The target is a DUF488 family protein from Streptomyces. Its binding site is a largely acidic surface made mostly of loops, with contributions from helices and a strand.

Target sequence: MNVRVRRVYEPSEPDDGVRVLVDRLWPRGLAKDAARVDEWPKALTPSTELRRWFHADEGSYEEFAERYEAELAGPAAAEALDGVRGLVREGPVTLLTASKTPERSHAAVLAGLLREGKSESRGKGKGKEKGKG

Starting design, a 68-residue minibinder: QRRPLSPAERDALRARLVHLYRRAQAGLPPASSNFEERYPGYGPAEQLARAARRFRSPRAFLRWVRAQ

A model of the two together, with the target as the first chain:
């Protein structure tokens, strides 16, 4: 079973499996019928506060990843995360993002979590968060 | 007519059929932007979704699809 990350602007590949967009906003300049996006679980995207924090402070990717994982462990993401985990158990899933550096994006954090095959419980740090969208 | 698929393509097709099955069980339309184009010989995604509702598991549905 594979979870991989690709830029949403790249053409789909025959081995992508189920294609899941993990950006809050729809990609600019991309028609929905051309994008081949199978799921768009907005609850799995970093909060506006986390995105703004990361954008503003040049905070480390590692610190961003920890805060994002804490958001994913919370109740707001739980149903959507369970849904995507179910897809991963059945076959390949490709996470899609508009980020120009997908391997160092929130999508890469989510891919790592999904490859572990567990829901992680962490101490709550919610309420003050930054993100990069 | 169904074309031969690589092992990776076969896994991807299985994943897309399971996803189609799950959406059909939830009463949702298939996410079928290019399914028939990518996998000729499997019929329209809407037809597959209607058939999927008759099966109690994705494995039973997949067996039926392979037998067609």
């Amino acid at each position: 079973m594979n979870v991989r990350v690709r830029r949403v602007y790249e053409p789909s590949e025959p081995d992508d499996g189920v294609r899941v967009l993990v950006d809050r906003l729809w990609p600019r300049g991309l028609a929905k019928d051309a994008a081949r996006v199978d799921e768009w679980p907005k609850a799995l995207t970093p909060s506006t506060e986390l995105r703004r924090w990361f954008h503003a402070d040049e905070g480390s990717y590692e610190e961003f990843a920890e805060r994002y994982e804490a958001e994913l462990a919370g109740p707001a993401a739980a149903e959507a995360l369970d849904g995507v985990r179910g897809l991963v158990r059945e076959g390949p899933v490709t996470l899609l993002t508009a980020s120009k550096t997908p391997e160092r994006s929130h999508a890469a954090v989510l891919a790592g979590l999904l490859r572990e095959g567990k829901s992680e419980s962490r101490g709550k740090g919610k309420g003050k968060e930054k993100g990069k969208g | 007519q169904r074309r031969p698929l690589s092992p990776a393509e076969r896994d991807a097709l299985r994943a897309r059929l399971v996803h189609l099955y799950r959406r059909a069980q939830a009463g949702l339309p298939p996410a079928s932007s290019n399914f028939e184009e990518r996998y000729p010989g499997y019929g329209p995604a809407e037809q597959l979704a209607r058939a999927a509702r008759r099966f109690r598991s994705p494995r039973a549905f997949l067996r039926w699809v392979r037998a067609q």

The binder's first helix lies across three stretches of the target: P14 to V18, R36 to E39, and L87 to P92. The binder loop that follows reaches target S12, P14, R36 and D38.

All structures and binding changes here are computational predictions, not observations. Each design mutates the parent, meaning the best binder so far.

## Design 1: R23→K

Should R23→K go into the affinity-maturation round?

Result: No; it is predicted to undermine binding severely. In the first helix, binder R23 forms a salt bridge with target E39, whereas lysine only grazes target D38 and E39. The charge is unchanged, so arginine's reach and broad guanidinium group probably matter.

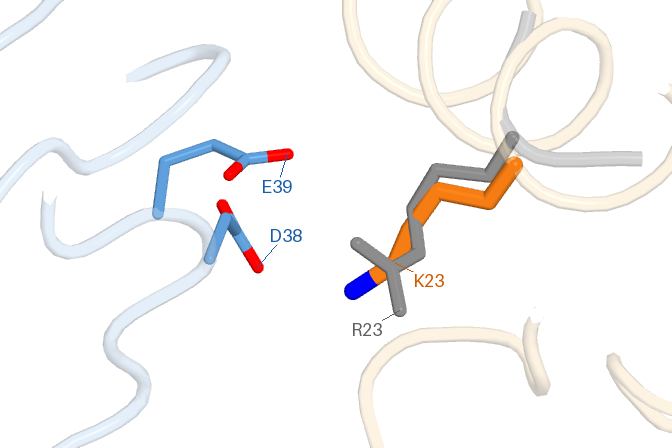
R23→K beside target D38 and E39, with the old side chain gray, the new one orange and target residues blue. Dashes in these pictures mark polar contacts in a single prediction; some don't hold up in repeat predictions, and the text doesn't count them.

## Design 2: R14→N and A31→I

What is the expected binding outcome of R14→N with A31→I?

Result: Probably much diminished binding. Binder R14, in the first helix, holds target E90 through a salt bridge and a hydrogen bond to its backbone, while loop residue A31 rests against target D38. The variant cannot be placed reliably. Losing the bridge or crowding the loop could each be responsible.

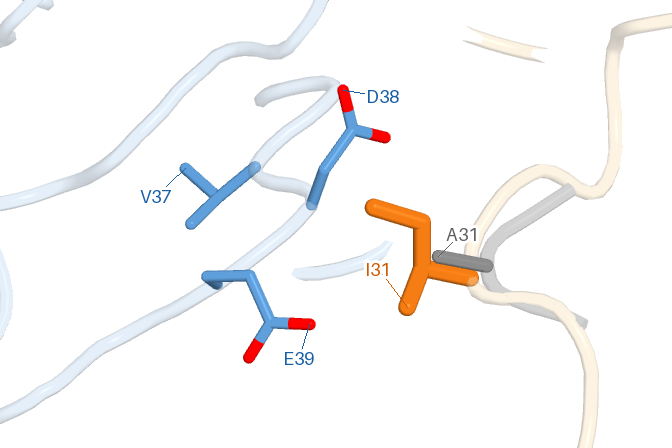
A31→I, overlaid on the parent's pose, near target V37, D38 and E39.

## Design 3: H19→K

Is H19→K better, worse or the same as the parent for binding?

Result: Far worse, by prediction. From the first helix, binder H19 nestles among target V18, D38, E39 and L87 and hydrogen-bonds to E39. Lysine yields no dependable pose, suggesting that a flexible positive chain cannot replace the ring's fit, even beside acidic residues.

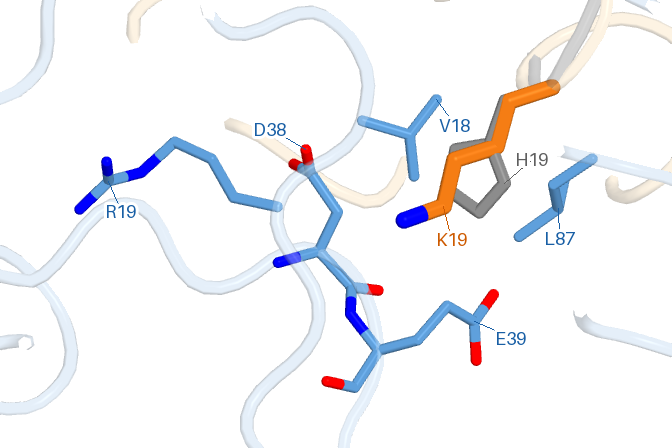
H19→K, overlaid on the parent's pose, among target V18, D38, E39 and L87.

## Design 4: R23→I

Can the R23→I variant out-bind the parent?

Result: No, it is predicted to fall far short. Isoleucine is short and nonpolar, so it cannot reproduce the salt bridge to target E39. That loss may be why no convincing complex emerges.

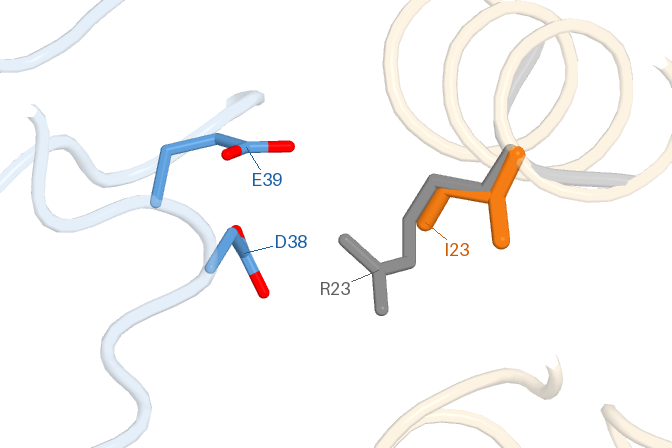
R23→I, overlaid on the parent's pose, near target D38 and E39.

## Design 5: R23→N and R38→F

What do R23→N and R38→F do to binding?

Result: They greatly impair predicted binding. Binder R23 pairs with target E39, while loop residue R38 hydrogen-bonds to target S12 and touches target P14. The variant's placement is uncertain. Losing R23 could be enough, so phenylalanine cannot be judged separately.

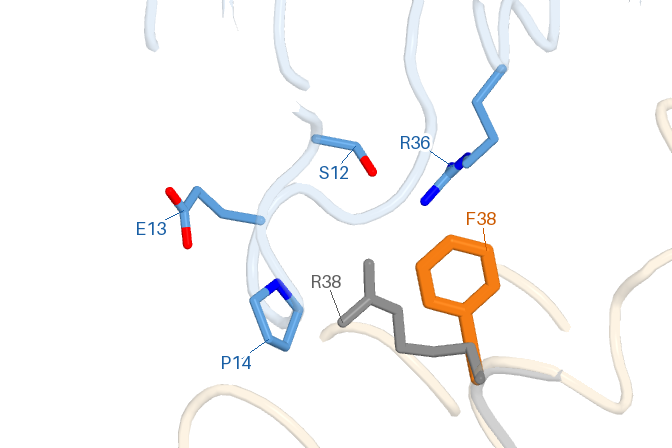
R38→F, overlaid on the parent's pose, near target S12, P14 and R36.

## Design 6: A31→N

Should A31→N be carried forward?

Result: No; modelled binding drops sharply. The methyl group of binder A31 sits against target D38, and with asparagine no reliable pose is found. This loop position may lack room for a larger side chain.

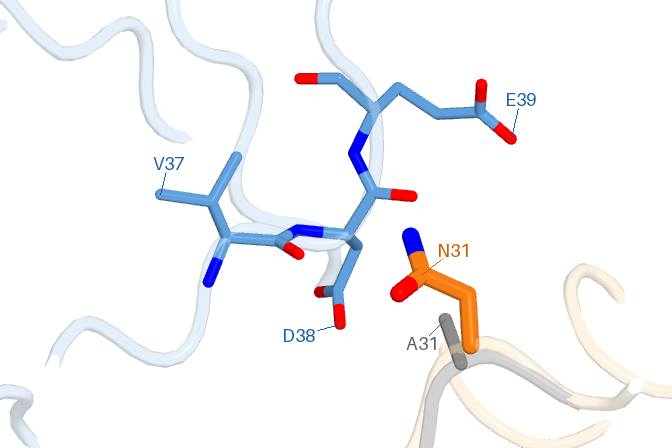
A31→N, overlaid on the parent's pose, beside target V37, D38 and E39.

## Design 7: A12→W and N34→D

What is expected from A12→W with N34→D?

Result: Probably much weaker binding, according to the prediction. Binder A12, in the first helix, meets target D15, and loop residue N34 meets target R36. The new contacts cannot be assigned. Aspartate might suit that arginine and tryptophan might crowd the helix, but neither effect is isolated.

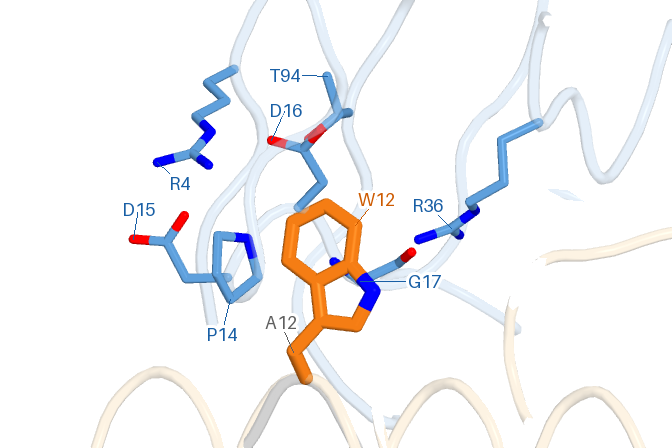
A12→W, overlaid on the parent's pose, near target P14, D15, G17 and R36.

## Design 8: R38→Q and Q47→E

Is R38→Q with Q47→E better, worse or the same as the parent?

Result: Better, by prediction, and both mutations enter the new parent. Binder residue 38 trades its contacts with target S12 and P14 for a hydrogen bond to target R36. A neutral amide plausibly suits that arginine better than another positive charge. Binder residue 47, in the second helix, has no persistent target contact before or after, but the gain cannot be assigned to either mutation alone.

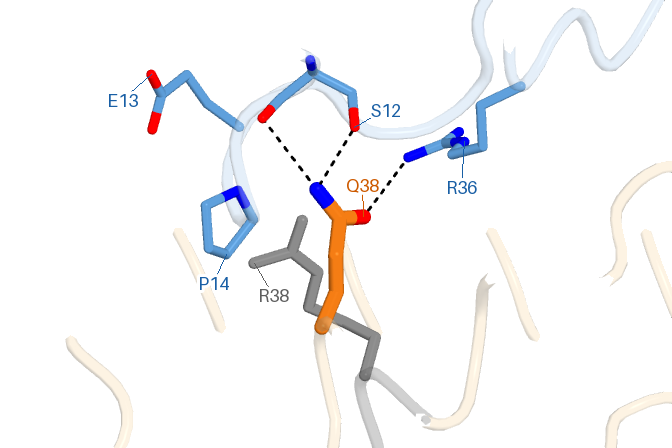
R38→Q with target S12, E13, P14 and R36.

## Design 9: A31→L

Can the A31→L variant out-bind the parent?

Result: No, its computed binding is far weaker. Alanine touches target D38, whereas leucine meets target E39, P41, A80, G83, V84 and L87 in a different binding pose. The larger side chain probably does not fit the original arrangement, and its new hydrophobic contacts do not appear to compensate.

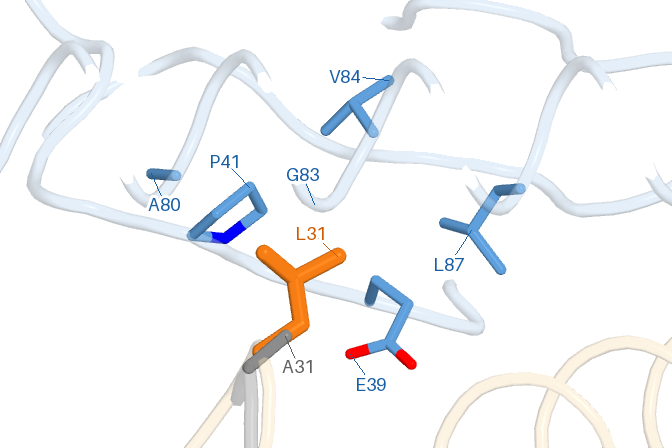
A31→L, with the parent overlaid on the new pose, near target E39, P41, V84 and L87.

## Design 10: E9→H and Q38→N

How do E9→H and Q38→N affect binding?

Result: They strongly impair modelled binding. In the first helix, binder E9 touches target P14, and histidine keeps that contact while adding target D15. Binder N38 loses the hydrogen bond to target R36 and finds no lasting partner. Asparagine may simply be too short, though histidine could share the blame.

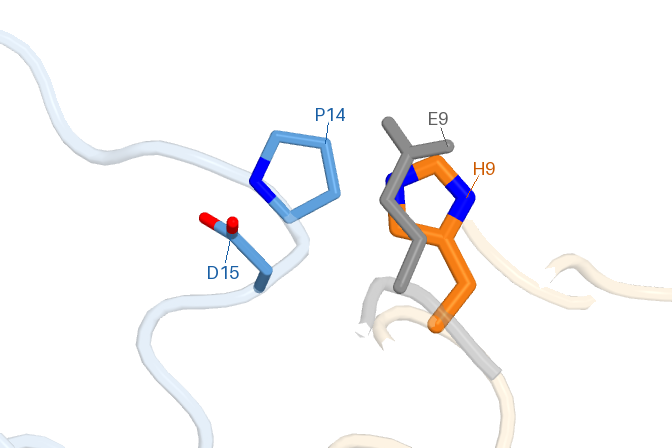
E9→H beside target P14 and D15.

## Design 11: H19→D and R22→K

Should H19→D and R22→K go into the affinity-maturation round?

Result: No; they are predicted to weaken binding greatly. Binder H19 hydrogen-bonds to target E39, and R22, a helical turn away, forms a salt bridge with target E90. The variant has no trustworthy pose. Aspartate is probably repelled by target D38 and E39, and lysine may bridge less well.

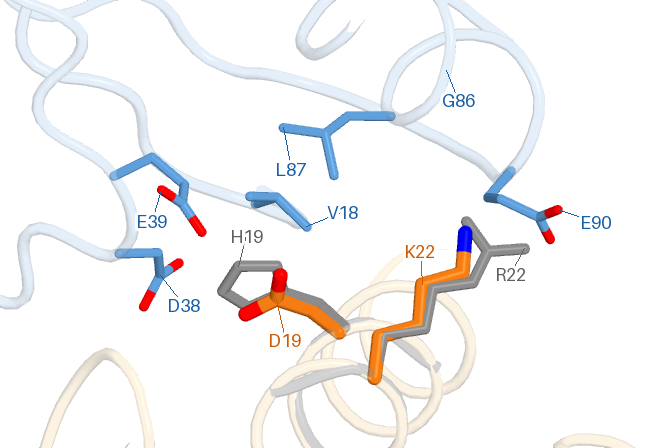
H19→D and R22→K, overlaid on the parent's pose, near target D38, E39, L87 and E90.

## Design 12: Q38→K

What is the expected binding outcome of Q38→K?

Result: A large predicted loss. Lysine cannot accept a hydrogen bond from target R36 as glutamine can, and the binder's position becomes unclear. Charge repulsion may contribute, but the starting design accommodates arginine here, so charge is unlikely to be the whole explanation.

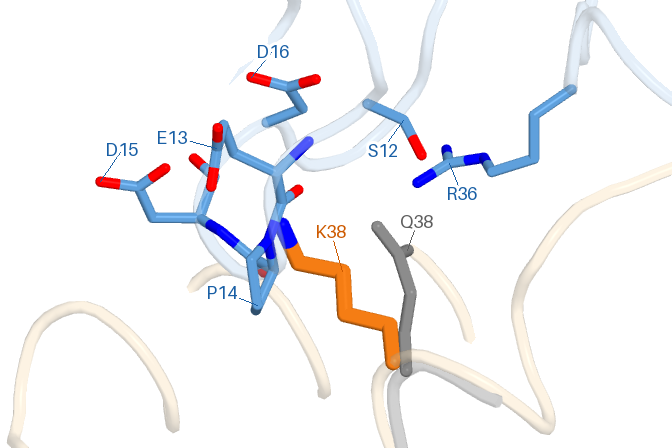
Q38→K, overlaid on the parent's pose, near target S12, P14 and R36.

## Design 13: R23→D

Is R23→D better, worse or the same as the parent?

Result: Much worse in predicted binding. The salt-bridge partner of target E39 becomes a short acid that probably repels it, and no credible bound arrangement is found.

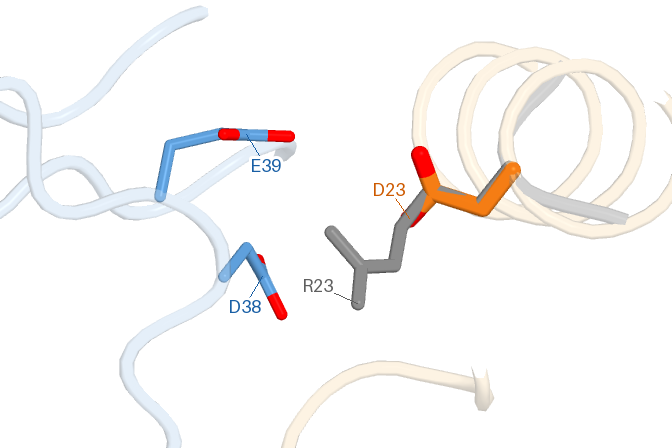
R23→D, overlaid on the parent's pose, beside target D38 and E39.

## Design 14: R16→K and A31→D

Can R16→K with A31→D out-bind the parent?

Result: No, the pair is expected to fall far short. Binder R16, in the first helix, lies against target G17 and R36, and binder A31 against target D38. The variant's contacts are uncertain. Placing one aspartate against another looks unfavorable, but lysine may also cost some packing.

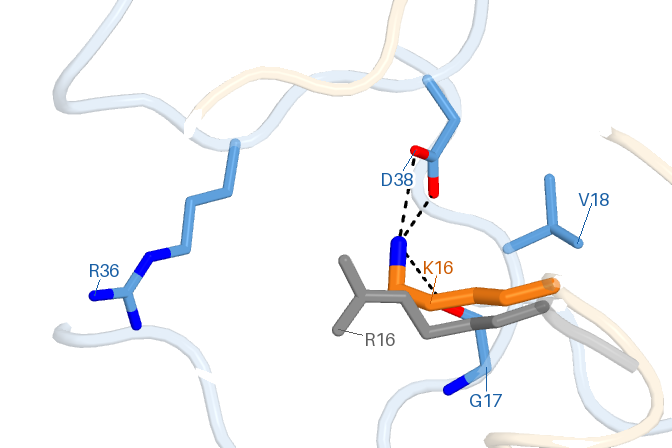
R16→K with target G17, V18, R36 and D38.

## Design 15: P44→S

What does P44→S do to binding?

Result: It enhances predicted binding and joins R38→Q and Q47→E in the parent. Neither proline nor serine at this binder loop position touches the target consistently, so contacts do not explain the gain. Serine's freer backbone might help the loop settle.

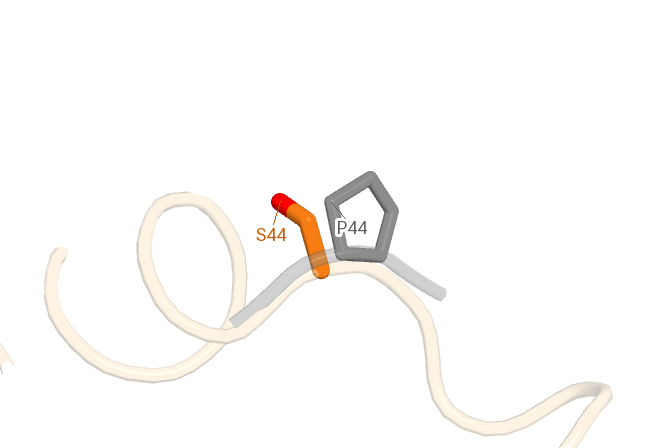
P44→S, with no target residue close enough to be drawn.

## Design 16: R16→E

Should R16→E be carried forward?

Result: No; computed binding falls steeply. Binder R16 sits near the like charge of target R36, so an acid might seem a natural fit, yet glutamate gives no reliable pose. Arginine's packing against target G17 and R36 may outweigh the repulsion, and the surrounding acidic surface may disfavor glutamate.

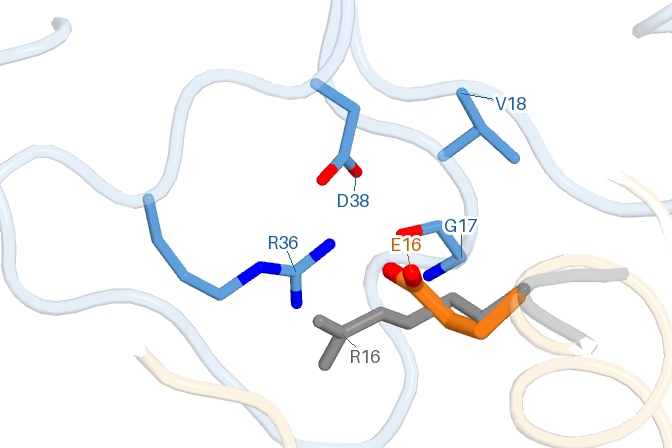
R16→E, overlaid on the parent's pose, near target G17, R36 and D38.

## Design 17: E9→W and N34→Y

What is expected from E9→W with N34→Y?

Result: Greatly diminished binding is predicted. Binder E9 leans on target P14, and binder N34 on target R36. With both made aromatic, the complex is poorly defined. Added bulk at either position could be the cause.

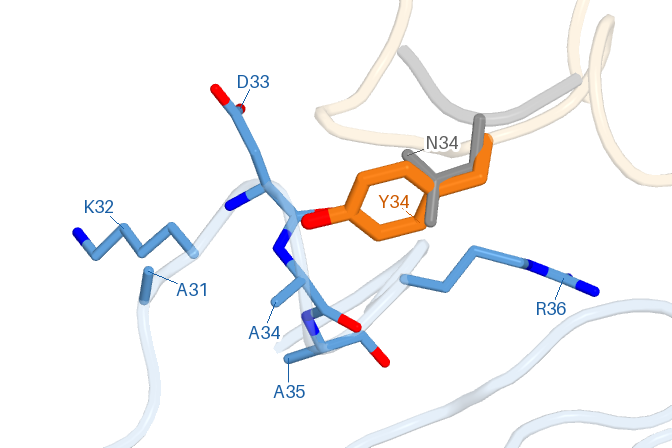
N34→Y, overlaid on the parent's pose, near target K32, D33 and R36.

## Design 18: A12→L and A15→D

How does A12→L with A15→D compare with the parent?

Result: Far worse, as modelled. These first-helix alanines sit against target D15 and G91, respectively, and the variant cannot be positioned with confidence. Larger side chains may hold the helix away, and the new aspartate may also repel target E90.

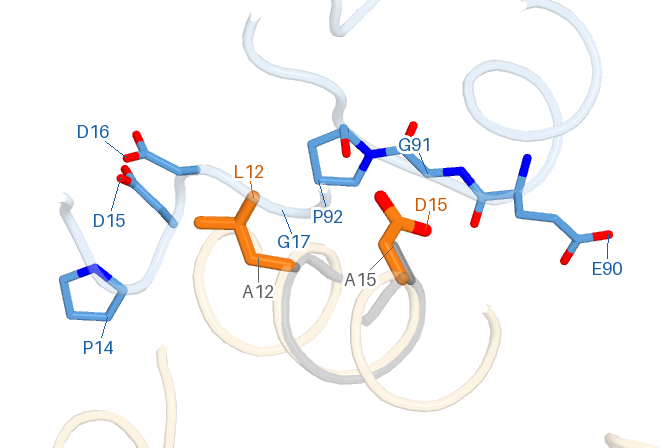
A12→L and A15→D, overlaid on the parent's pose, near target D15, E90 and G91.

## Design 19: R22→F

Can the R22→F variant out-bind the parent?

Result: No, it is predicted to trail by a wide margin. Binder R22 lies along target E90 and forms a salt bridge with it, whereas phenylalanine keeps no stable target contact. The lost charge pair is the likely cause.

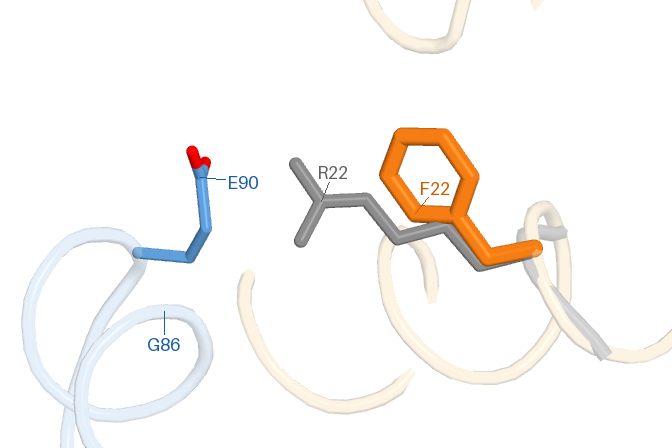
R22→F beside target G86 and E90.

## The best design

Design 15, carrying R38→Q, Q47→E and P44→S, is the best overall. It is predicted to bind far better than the starting design, and its interface is modelled with confidence.

Final sequence: QRRPLSPAERDALRARLVHLYRRAQAGLPPASSNFEEQYPGYGSAEELARAARRFRSPRAFLRWVRAQ

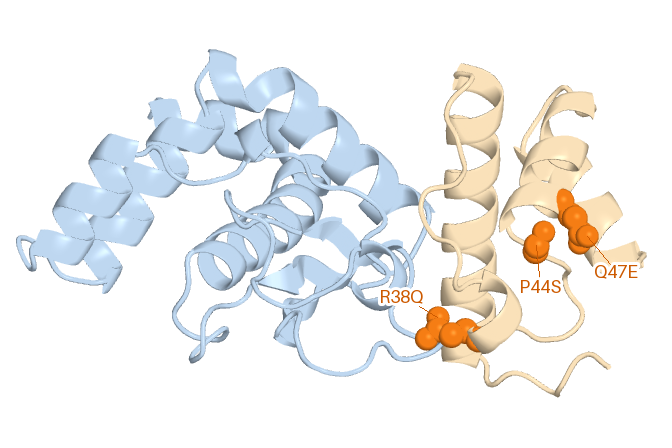
The final complex, with the target pale blue, the binder pale orange and the side chains that differ from the start as orange spheres.

## What this target wants

The predictions favor a helix that presents arginines to the target's glutamates: binder R14 and R22 to target E90, and binder R23 to target E39. Even lysine is a poor substitute at position 23. They also favor histidine at binder position 19, which combines close packing with a hydrogen bond to target E39, and arginine at position 16 despite the nearby target R36.

In the binder loop, alanine is preferred at position 31 and glutamine at 38. In the final model, binder Q38 hydrogen-bonds to target S12 and R36, and binder Y39 to the backbone of target P14. Serine is favored at binder position 44, away from the interface. The case for keeping binder E9, A12, R14, A15, N34 and E47 is less direct, since those positions change only in paired mutations.

The predictions argue against giving up the salt bridges, adding bulk where alanines meet the target, or placing acids at binder positions 16 and 23.